Substitutions in an antibody Fv against a Methylococcaceae adhesin

The target was an adhesin from a Methylococcaceae bacterium, and the sequence used may represent a single domain of it.

Target sequence: MKSNLIKLTVASGLLLGYMGAVSAHDVLNQPIGATVGATDYFQVTCTTDGVATERLEVQVNDDTAGSSILSLQVKKGLVARNTTDPVGANGVFSPLVTINGGNGIYDVIVDKTTAAARQYDISFHCKSSAANGNIHTGTAISQKQNQ

Starting Fv: VH: EVQLQQSGPELVKPGASVKMSCKASGYTFTTFNMHWVKQKPGQGLEWIGYIVIRSGYTKYNEKFKGKATLTSDKSSSTAYMELSSLTSEDSAVYYCARFRGEHYWGQGTLVTVSA VL: DIVMTQSPATLSVTPGDRVSLSCRASQSIDDKVHWYRQKSHESPRLLIKYADILESGIPSRFSGSGSGSDFTLSINSVEPEDVGVYYCQNPLNNQYTFGSGTKLEIK

Predicted structure:
């Protein structure tokens, strides 16, 4: 399956303003299909913006009710982390997970446990070190697979 | 343009109930939670709770359990809050708000509880 | 539960002053704080999200800083239109708590 580039032409005109600044922090209302093995794949690119990136922080929120459980994995290099939203449609994001991978491309996978279509959000933030103010750095996301 | 349009002011008696509305437009109503916030005259903001529109799931600030009931109607893109057993402490402006993605607030509904 | 403590309660300033408003969380919340301004007789308006991200349409004289438990909203040259009450908020994890507010006055 060829990946689709997610354009930040979201329903919010404010996100279009962020495209010029290379800052994006949420992907909203993303579908994942009913096939039991359906898997979505994104790449998050963290870049220097005055200061260098120390880490990517990421969470997922399952917008769909039901018994299917939605999880997100994030990896860079030899380090990976998992976070799971155990209760769909309650408006609570999964526990925050962090990869201290610096600038570059992080792989993000979203998956689920059963043959049920779901809708979800991703929150993602590239951040500098505490020594450099613990601030947001350059952040972009591209969807590579939508199943 | 996103708008959250709330129902008009209510003058009600102690012990009664009031149900107010918040009509959403300019975005997909079912994809965002709707929050409610209380503000007594001259005082700060107090979070009441939210409803997940898609599922109907509700979460309340403990202080408002039994006082507030949140519902919605997907077909009219309208969220509702009902306040029960009203007392003078319930006199306030009540806001609906969306706190995800871009943030939006309704204009507020004034509730006055007067004998 | 996380308590958001704001100081000072009231701040009286002259146009052109640089001001800083403080918000402290009772526990570490990383960057999970938003700042709102509420002008008289209006709904609150989001100024800063996630501690340091300026919301679109907000003047660049506003900025935010901090992480963990101590957060600051700064206005580098106060204008008369900045009068209002400023609230910080913890927006996540089913708490959604607001600080008590800082009233900014001109004079």
């Amino acid at each position: 399956m060829k990946s689709n580039l997610i354009k930040l032409t979201v329903a919010s005109g404010l996100l279009l303003g962020y495209m010029g600044a290379v800052s994006a922090h949420d992907v909203l209302n993303q579908p994942i299909g009913a096939t039991v093995g359906a898997t979505d794949y994104f790449q998050v690119t963290c870049t220097t913006d005055g200061v260098a990136t120390e880490r990517l922080e990421v969470q997922v929120n399952d917008d769909t009710a039901g018994s299917s459980i939605l999880s997100l994995q994030v990896k860079k290099g030899l380090v990976a982390r998992n976070t799971t939203d155990p209760v769909g449609a309650n408006g609570v994001f999964s526990p925050l997970v962090t990869i201290n991978g610096g600038n570059g491309i992080y792989d993000v996978i979203v998956d689920k446990t059963t043959a049920a279509a779901r809708q979800y959000d991703i929150s993602f933030h590239c951040k500098s070190s505490a020594a450099n103010g613990n601030i947001h750095t350059g952040t972009a996301i591209s969807q590579k697979q939508n199943q | 343009e996103v708008q959250l349009q709330q129902s008009g002011p209510e003058l009600v008696k102690p012990g009664a109930s009031v149900k107010m509305s918040c009509k959403a437009s300019g975005y997909t109503f079912t994809t965002f939670n709707m929050h409610w916030v209380k503000q007594k005259p001259g005082q700060g903001l107090e979070w009441i709770g939210y409803i997940v529109i898609r599922s109907g799931y509700t979460k309340y600030n403990e202080k408002f359990k039994g006082k507030a009931t949140l519902t919605s109607d997907k077909s009219s893109s309208t969220a509702y809050m009902e306040l029960s057993s009203l007392t003078s402490e319930d006199s306030a402006v009540y806001y609906c708000a969306r706190f995800r993605g871009e943030h939006y607030w309704g204009q507020g509904t004034l509730v006055t509880v007067s004998a | 539960d996380i308590v958001m403590t704001q100081s000072p309660a009231t701040l009286s300033v002259t146009p052109g002053d640089r001001v800083s408003l403080s918000c402290r969380a009772s526990q570490s919340i990383d960057d999970k704080v938003h700042w709102y301004r509420q002008k008289s007789h209006e709904s609150p308006r989001l100024l800063i999200k996630y501690a340091d991200i300026l919301e679109s349409g907000i003047p660049s004289r506003f900025s935010g800083s901090g992480s963990g438990s101590d957060f600051t909203l700064s206005i580098n040259s106060v204008e008369p239109e900045d009068v209002g009450v400023y609230y910080c908020q913890n927006p996540l994890n089913n708490q959604y708590t607001f600080g008590s507010g800082t009233k900014l006055e001109i004079k």

The site spanned several strands of the target, carrying Asp26, Leu28, Asn29, Glu57, His125 and Lys127, together with loops that included Ala89 to Phe93 and Asn134 to His136. In the starting complex, VH engaged the Asp26 strand and the Asn90 loop, while VL faced Glu57, His125, Lys127 and the His136 loop. All structures and binding outcomes here are in silico predictions, not measurements.

Binder residues are marked VH or VL and numbered sequentially along each chain, without an antibody numbering scheme. Each round altered the incumbent, the best design so far, and was compared with it.

Round 1. VH Tyr50→Phe + VH Arg100→Tyr was predicted to be a regression from the starting design. VH Tyr50, in CDR-H2, had rested against target Asn90 and hydrogen-bonded to its backbone. VH Arg100, in CDR-H3, had formed a salt bridge with target Asp26 and lain against Phe93. The variant lacked both the original hydroxyl and the positive charge, and it could not be placed reliably on the target. Either loss might have contributed, and neither substitution was kept.

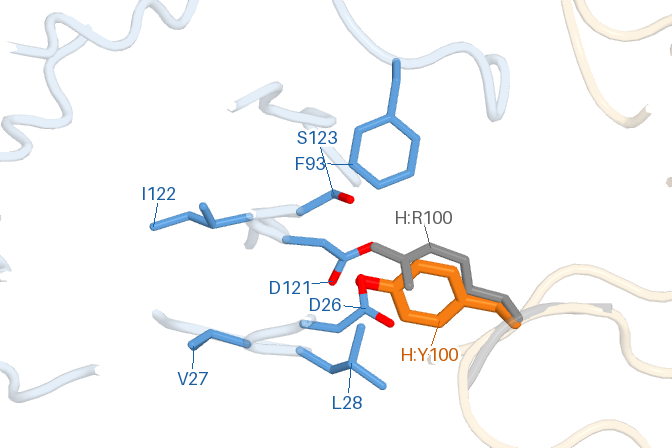
VH Arg100→Tyr is laid onto the earlier pose near target Asp26, Leu28 and Phe93, with the old side chain in gray, the new one in orange and target residues in blue. Only one of the repeated predictions is pictured each time, with dashes for its possible hydrogen bonds; only those that persist from model to model count as bonds in the text.

Round 2. With VH Arg100→Val in place, predicted binding was weaker than for the incumbent, and no dependable pose emerged. Valine is short, branched and neutral, so it could not replace the salt bridge to target Asp26 and would have less reach toward Phe93. This single substitution suggested that arginine's charge, its length or both mattered here. The starting design remained the incumbent.

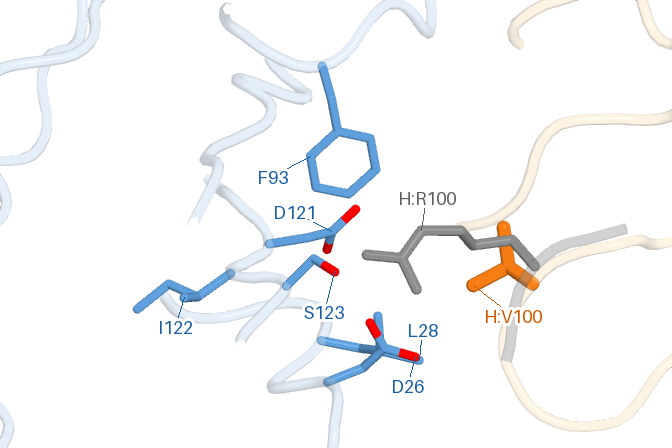
VH Arg100→Val is laid onto the earlier pose beside target Asp26, Leu28 and Phe93.

Round 3. Relative to the incumbent, VL Lys49→Pro + VL Pro91→Glu seemed to favor complex formation in the model. Neither the framework position VL 49 nor the CDR-L3 position VL 91 touched the target consistently, before or after, but the Fv shifted its pose. Proline restricts the backbone, so adding one and removing another may have changed how the neighboring loops were presented. Direct contacts did not explain the gain, and neither substitution could be credited alone. Both were carried forward.

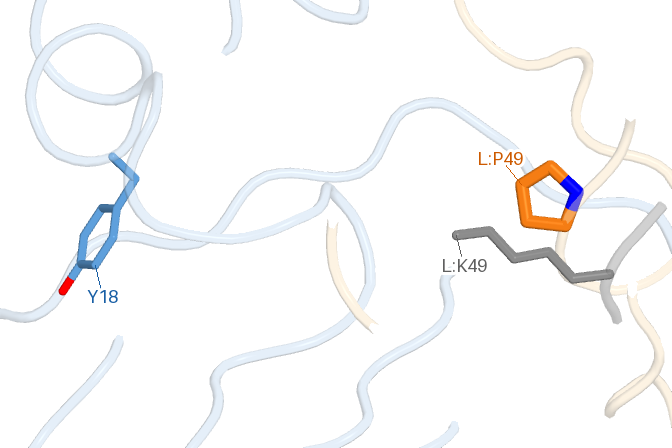
VL Lys49→Pro is shown with target Tyr18.

Round 4. Following VL Asp30→His, the complex was computed to be more stable. The CDR-L1 aspartate had sat close to target Glu57, placing negative charges side by side. Histidine, which is mostly neutral, made no lasting target contact of its own, so relief of that repulsion was the likeliest explanation. Elsewhere, VH Thr31 gained a hydrogen bond to target Asn29. This variant became the incumbent.

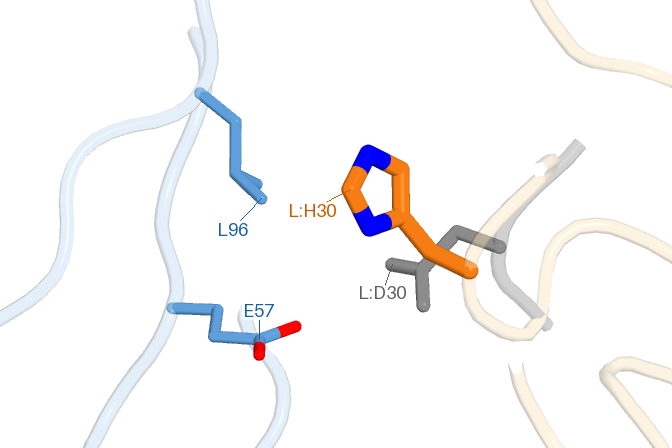
VL Asp30→His is shown with target Glu57 and Leu96.

Round 5. VL Asp52→Asn was a large predicted regression from the incumbent. The CDR-L2 aspartate had lain against target Ile135 and hydrogen-bonded to His136, whereas the variant had no well-defined position on the target. Asparagine has nearly the same shape, but it is uncharged and replaces an accepting oxygen with a donating amide group. The result therefore pointed to a need for the carboxylate itself, and the aspartate was retained.

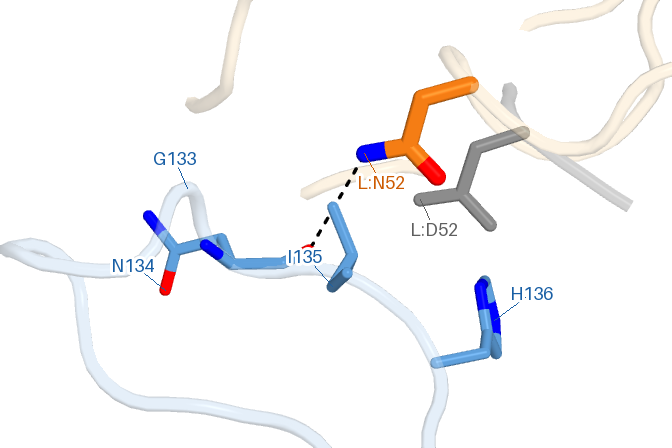
VL Asp52→Asn appears beside target Asn134, Ile135 and His136.

Round 6. With VL Tyr50→Leu + VL Asn94→Arg in place, modelled binding was much weaker than for the incumbent. VL Tyr50, in CDR-L2, had packed against target His125, while VL Asn94, in CDR-L3, had hydrogen-bonded to the backbone of target Gly91 and touched Val92. The new pose was too uncertain to assign contacts. Loss of the flat aromatic ring, crowding of the target loop by a long arginine, or both could have been responsible. The pair was discarded.

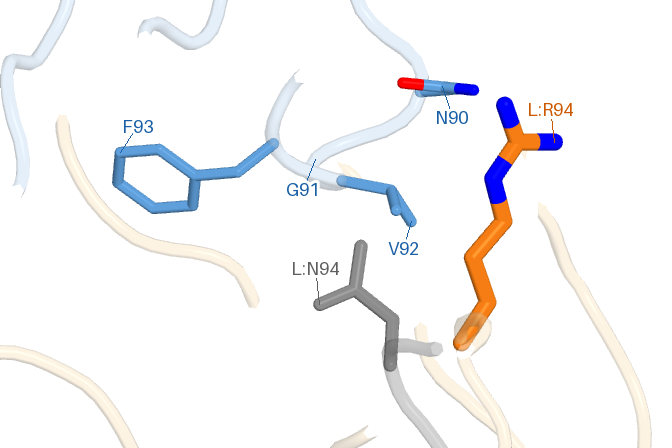
VL Asn94→Arg is shown with the target loop from Asn90 to Phe93.

Round 7. Relative to the incumbent, VH Tyr50→Phe seemed to leave predicted complex formation essentially unaffected. Removing the hydroxyl cost the hydrogen bond to the backbone of target Asn90, and VH Val52 also lost its contact with that residue, but the phenylalanine ring settled against target Gly91. The hydrogen bond thus appeared dispensable while a ring remained. This also suggested that replacing VH Arg100 had caused the loss in round 1, although the background differed. The incumbent kept its tyrosine.

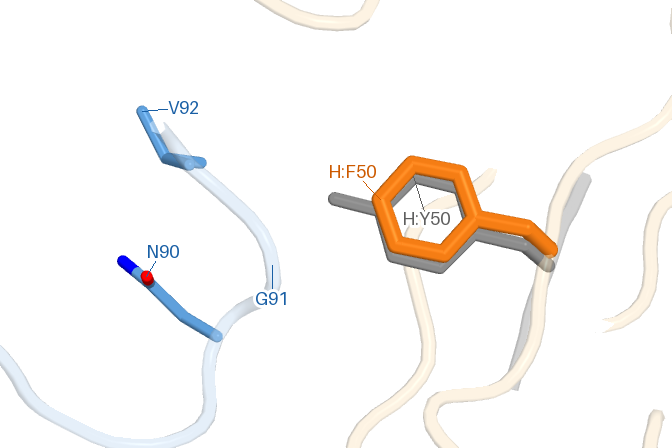
VH Tyr50→Phe appears with target Asn90, Gly91 and Val92.

Round 8. Following VL Asp31→Thr + VL Ile53→Ser, the modelled complex was far less stable, and its geometry became unreliable. VL Asp31, in CDR-L1, had been near the like charge of target Glu57 but had also formed a salt bridge with Lys127. VL Ile53, in CDR-L2, had packed against target His136. Threonine would remove the attraction along with the repulsion, and serine would offer little nonpolar surface. Their separate effects could not be resolved, and the incumbent stood.

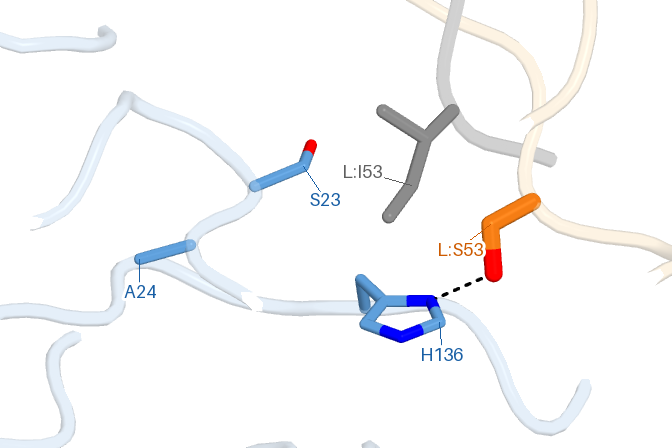
VL Ile53→Ser is shown with target Ser23, Ala24 and His136.

Round 9. VH Thr31→Asp + VH Val52→Ala brought no appreciable change from the incumbent in predicted binding. In CDR-H1, aspartate preserved threonine's hydrogen bond and packing with target Asn29. In CDR-H2, the smaller alanine still reached target Asn90 but no longer Ala89, and VH Tyr50 lost its hydrogen bond to the Asn90 backbone. Both positions appeared tolerant, at least in this combination, but the pair was not adopted.

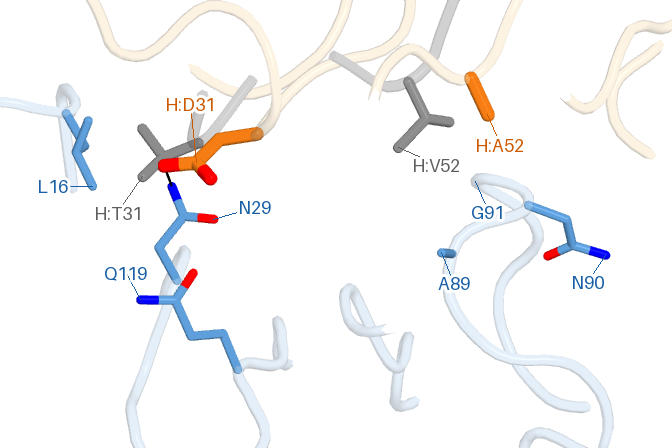
VH Thr31→Asp + VH Val52→Ala is shown with target Asn29, Ala89, Asn90 and Gln119.

Round 10. With VL Asp52→Met in place, binding was predicted to be much weaker than for the incumbent, and no trustworthy pose was found. Methionine could in principle pack against target Ile135, but it is a poor replacement for aspartate as a hydrogen-bond partner of His136. Taken with round 5, this implied that neither similar shape nor added hydrophobic surface could stand in for the short acidic side chain. The aspartate again stayed.

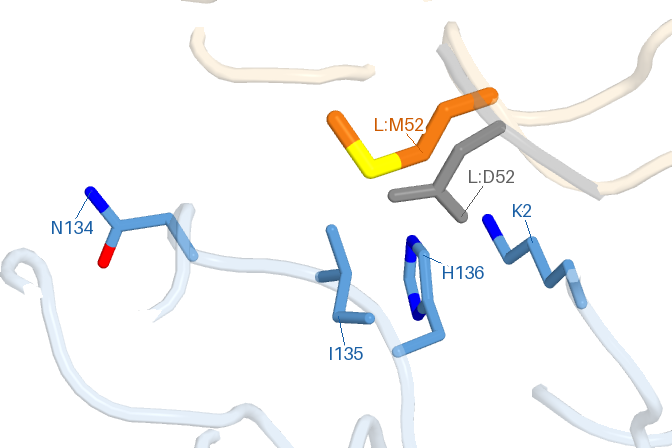
VL Asp52→Met appears with target Asn134, Ile135 and His136.

Round 11. Relative to the incumbent, VH Tyr50→Leu seemed to disfavor complex formation in the model. Like phenylalanine in round 7, leucine gave up the hydrogen bond to the backbone of target Asn90, but it made no persistent contact in exchange. The comparison suggested that a flat ring could reach and lie along this target loop where a shorter, branched side chain could not. The substitution was dropped.

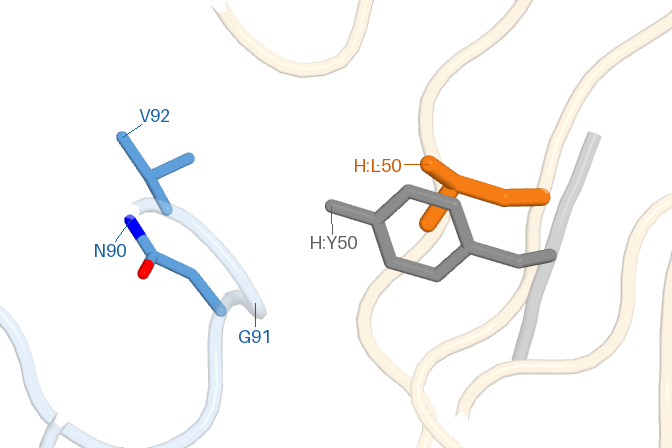
VH Tyr50→Leu is shown with target Asn90, Gly91 and Val92.

Round 12. Following VH Tyr57→Arg, the complex was computed to be far less stable. This CDR-H2 tyrosine had rested on target Asn90, and with arginine the Fv could no longer be positioned with confidence. An aromatic ring offers a broad, rigid surface to a loop of small residues, which a flexible, charged side chain probably could not reproduce. The incumbent was unchanged.

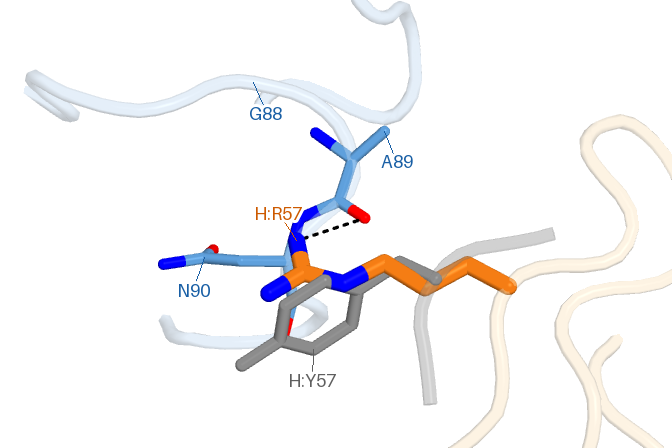
VH Tyr57→Arg appears beside target Gly88, Ala89 and Asn90.

Round 13. VH Tyr57→Pro + VH Gly101→Leu was predicted to be a large regression, with an uncertain binding geometry. Proline removed the ring that had met target Asn90 and may also have distorted CDR-H2. VH Gly101, in CDR-H3, had only grazed target Asp26 and Leu28, where leucine might have been too bulky. Because replacing VH Tyr57 alone had already been costly, the round said little about the glycine. Neither substitution was kept.

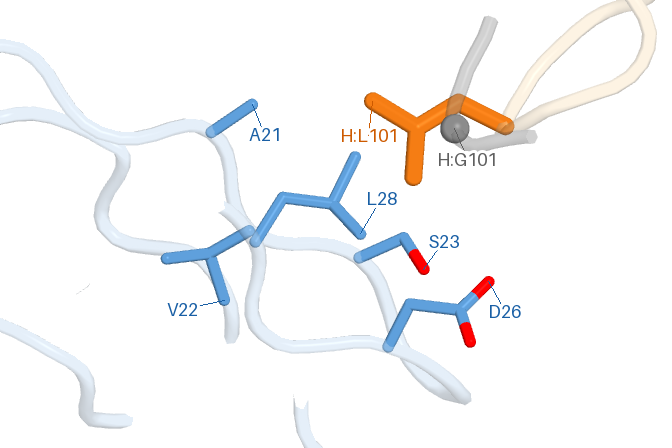
VH Gly101→Leu is shown with target Ser23, Asp26 and Leu28.

Round 14. With VH Ser55→Ala + VH Tyr57→Glu in place, expected binding was much weaker than for the incumbent, and the variant had no reliable pose. Alanine lacked the hydroxyl through which VH Ser55 had bonded to the backbone of target Ala89, and glutamate put a charge in place of the ring against Asn90. Every variant lacking VH Tyr57 had now fared badly, consistent with a need for its aromatic surface, although the serine's share remained unknown. The incumbent was retained.

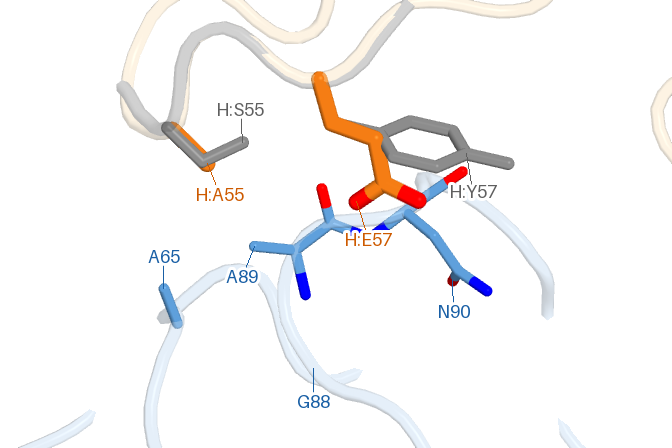
VH Ser55→Ala + VH Tyr57→Glu is laid onto the earlier pose near target Gly88, Ala89 and Asn90.

Round 15. Relative to the incumbent, VL Asn94→Gly was predicted to favor complex formation strongly. Glycine gave up the hydrogen bond to the backbone of target Gly91 and only brushed Val92. New packing appeared elsewhere, however: VH Tyr50 met target Gly91, VH Arg100 met target Leu28, and VL His30 met target Leu96. Removing the side chain, or freeing the CDR-L3 backbone, plausibly let both domains seat more closely. This variant became the incumbent.

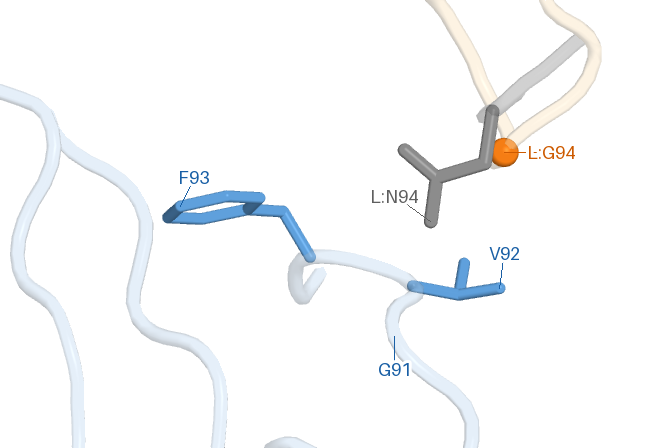
VL Asn94→Gly appears with target Gly91, Val92 and Phe93.

Round 16. Following VL Gly94→Val, the modelled complex was far less stable. Valine packed against target Val92, and VH Ser55 gained packing with target Ala89. At the same time, VH Tyr50, VH Tyr57 and VH Arg100 lost their respective contacts with target Gly91, Ala89 and Leu28. Like asparagine before it, valine seemed to make a local contact at the expense of the wider fit. The glycine was kept.

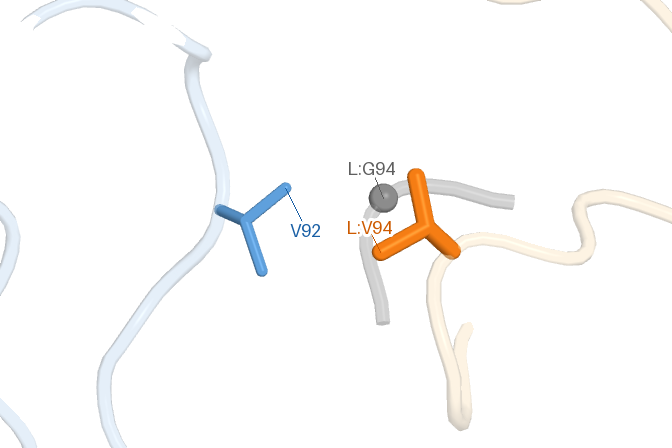
VL Gly94→Val is shown with target Val92.

The best design overall was that of round 15, which carried VL Asp30→His + VL Lys49→Pro + VL Pro91→Glu + VL Asn94→Gly with an unaltered VH. Its predicted binding was far better than that of the start, and its interface was modelled with confidence.

Final Fv: VH: EVQLQQSGPELVKPGASVKMSCKASGYTFTTFNMHWVKQKPGQGLEWIGYIVIRSGYTKYNEKFKGKATLTSDKSSSTAYMELSSLTSEDSAVYYCARFRGEHYWGQGTLVTVSA VL: DIVMTQSPATLSVTPGDRVSLSCRASQSIHDKVHWYRQKSHESPRLLIPYADILESGIPSRFSGSGSGSDFTLSINSVEPEDVGVYYCQNELNGQYTFGSGTKLEIK

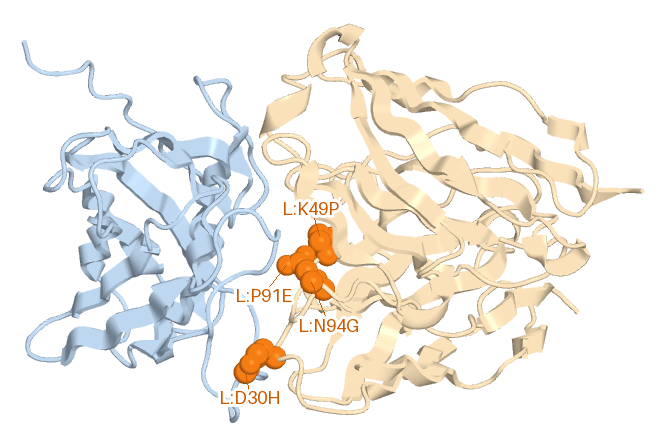
The whole final complex is shown with the target in pale blue, the binder in pale orange and the side chains that differ from the start as orange spheres.

On the VH side, the predictions favored a long, positive side chain at VH 100, where arginine paired with target Asp26 and lay against Leu28 and Phe93. They also favored aromatic rings along the target loop from Ala89 to Gly91, with tyrosine at VH 57 and either tyrosine or phenylalanine at VH 50. VH 31 and VH 52 appeared more forgiving. The final interface also included VH Phe32 against target Leu28, VH Arg54 bonded to target Asn29 and Gln119, and VH Ser55 bonded to the target Ala89 backbone, though none was tested alone.

On the VL side, the predictions favored aspartate at VL 52 facing target His136, glycine at VL 94 beside target Val92, and histidine over aspartate at VL 30. VL Pro49 and VL Glu91 were supported only as a pair. The case for VL Asp31 against target Lys127, VL Tyr50 against target His125 and VL Ile53 against target His136 likewise came from double substitutions. The changes to avoid, by these predictions, were removing the charge at VH 100 or VL 52, losing the ring at VH 50 or VH 57, placing an unpartnered acid near target Glu57, and adding bulk at VL 94.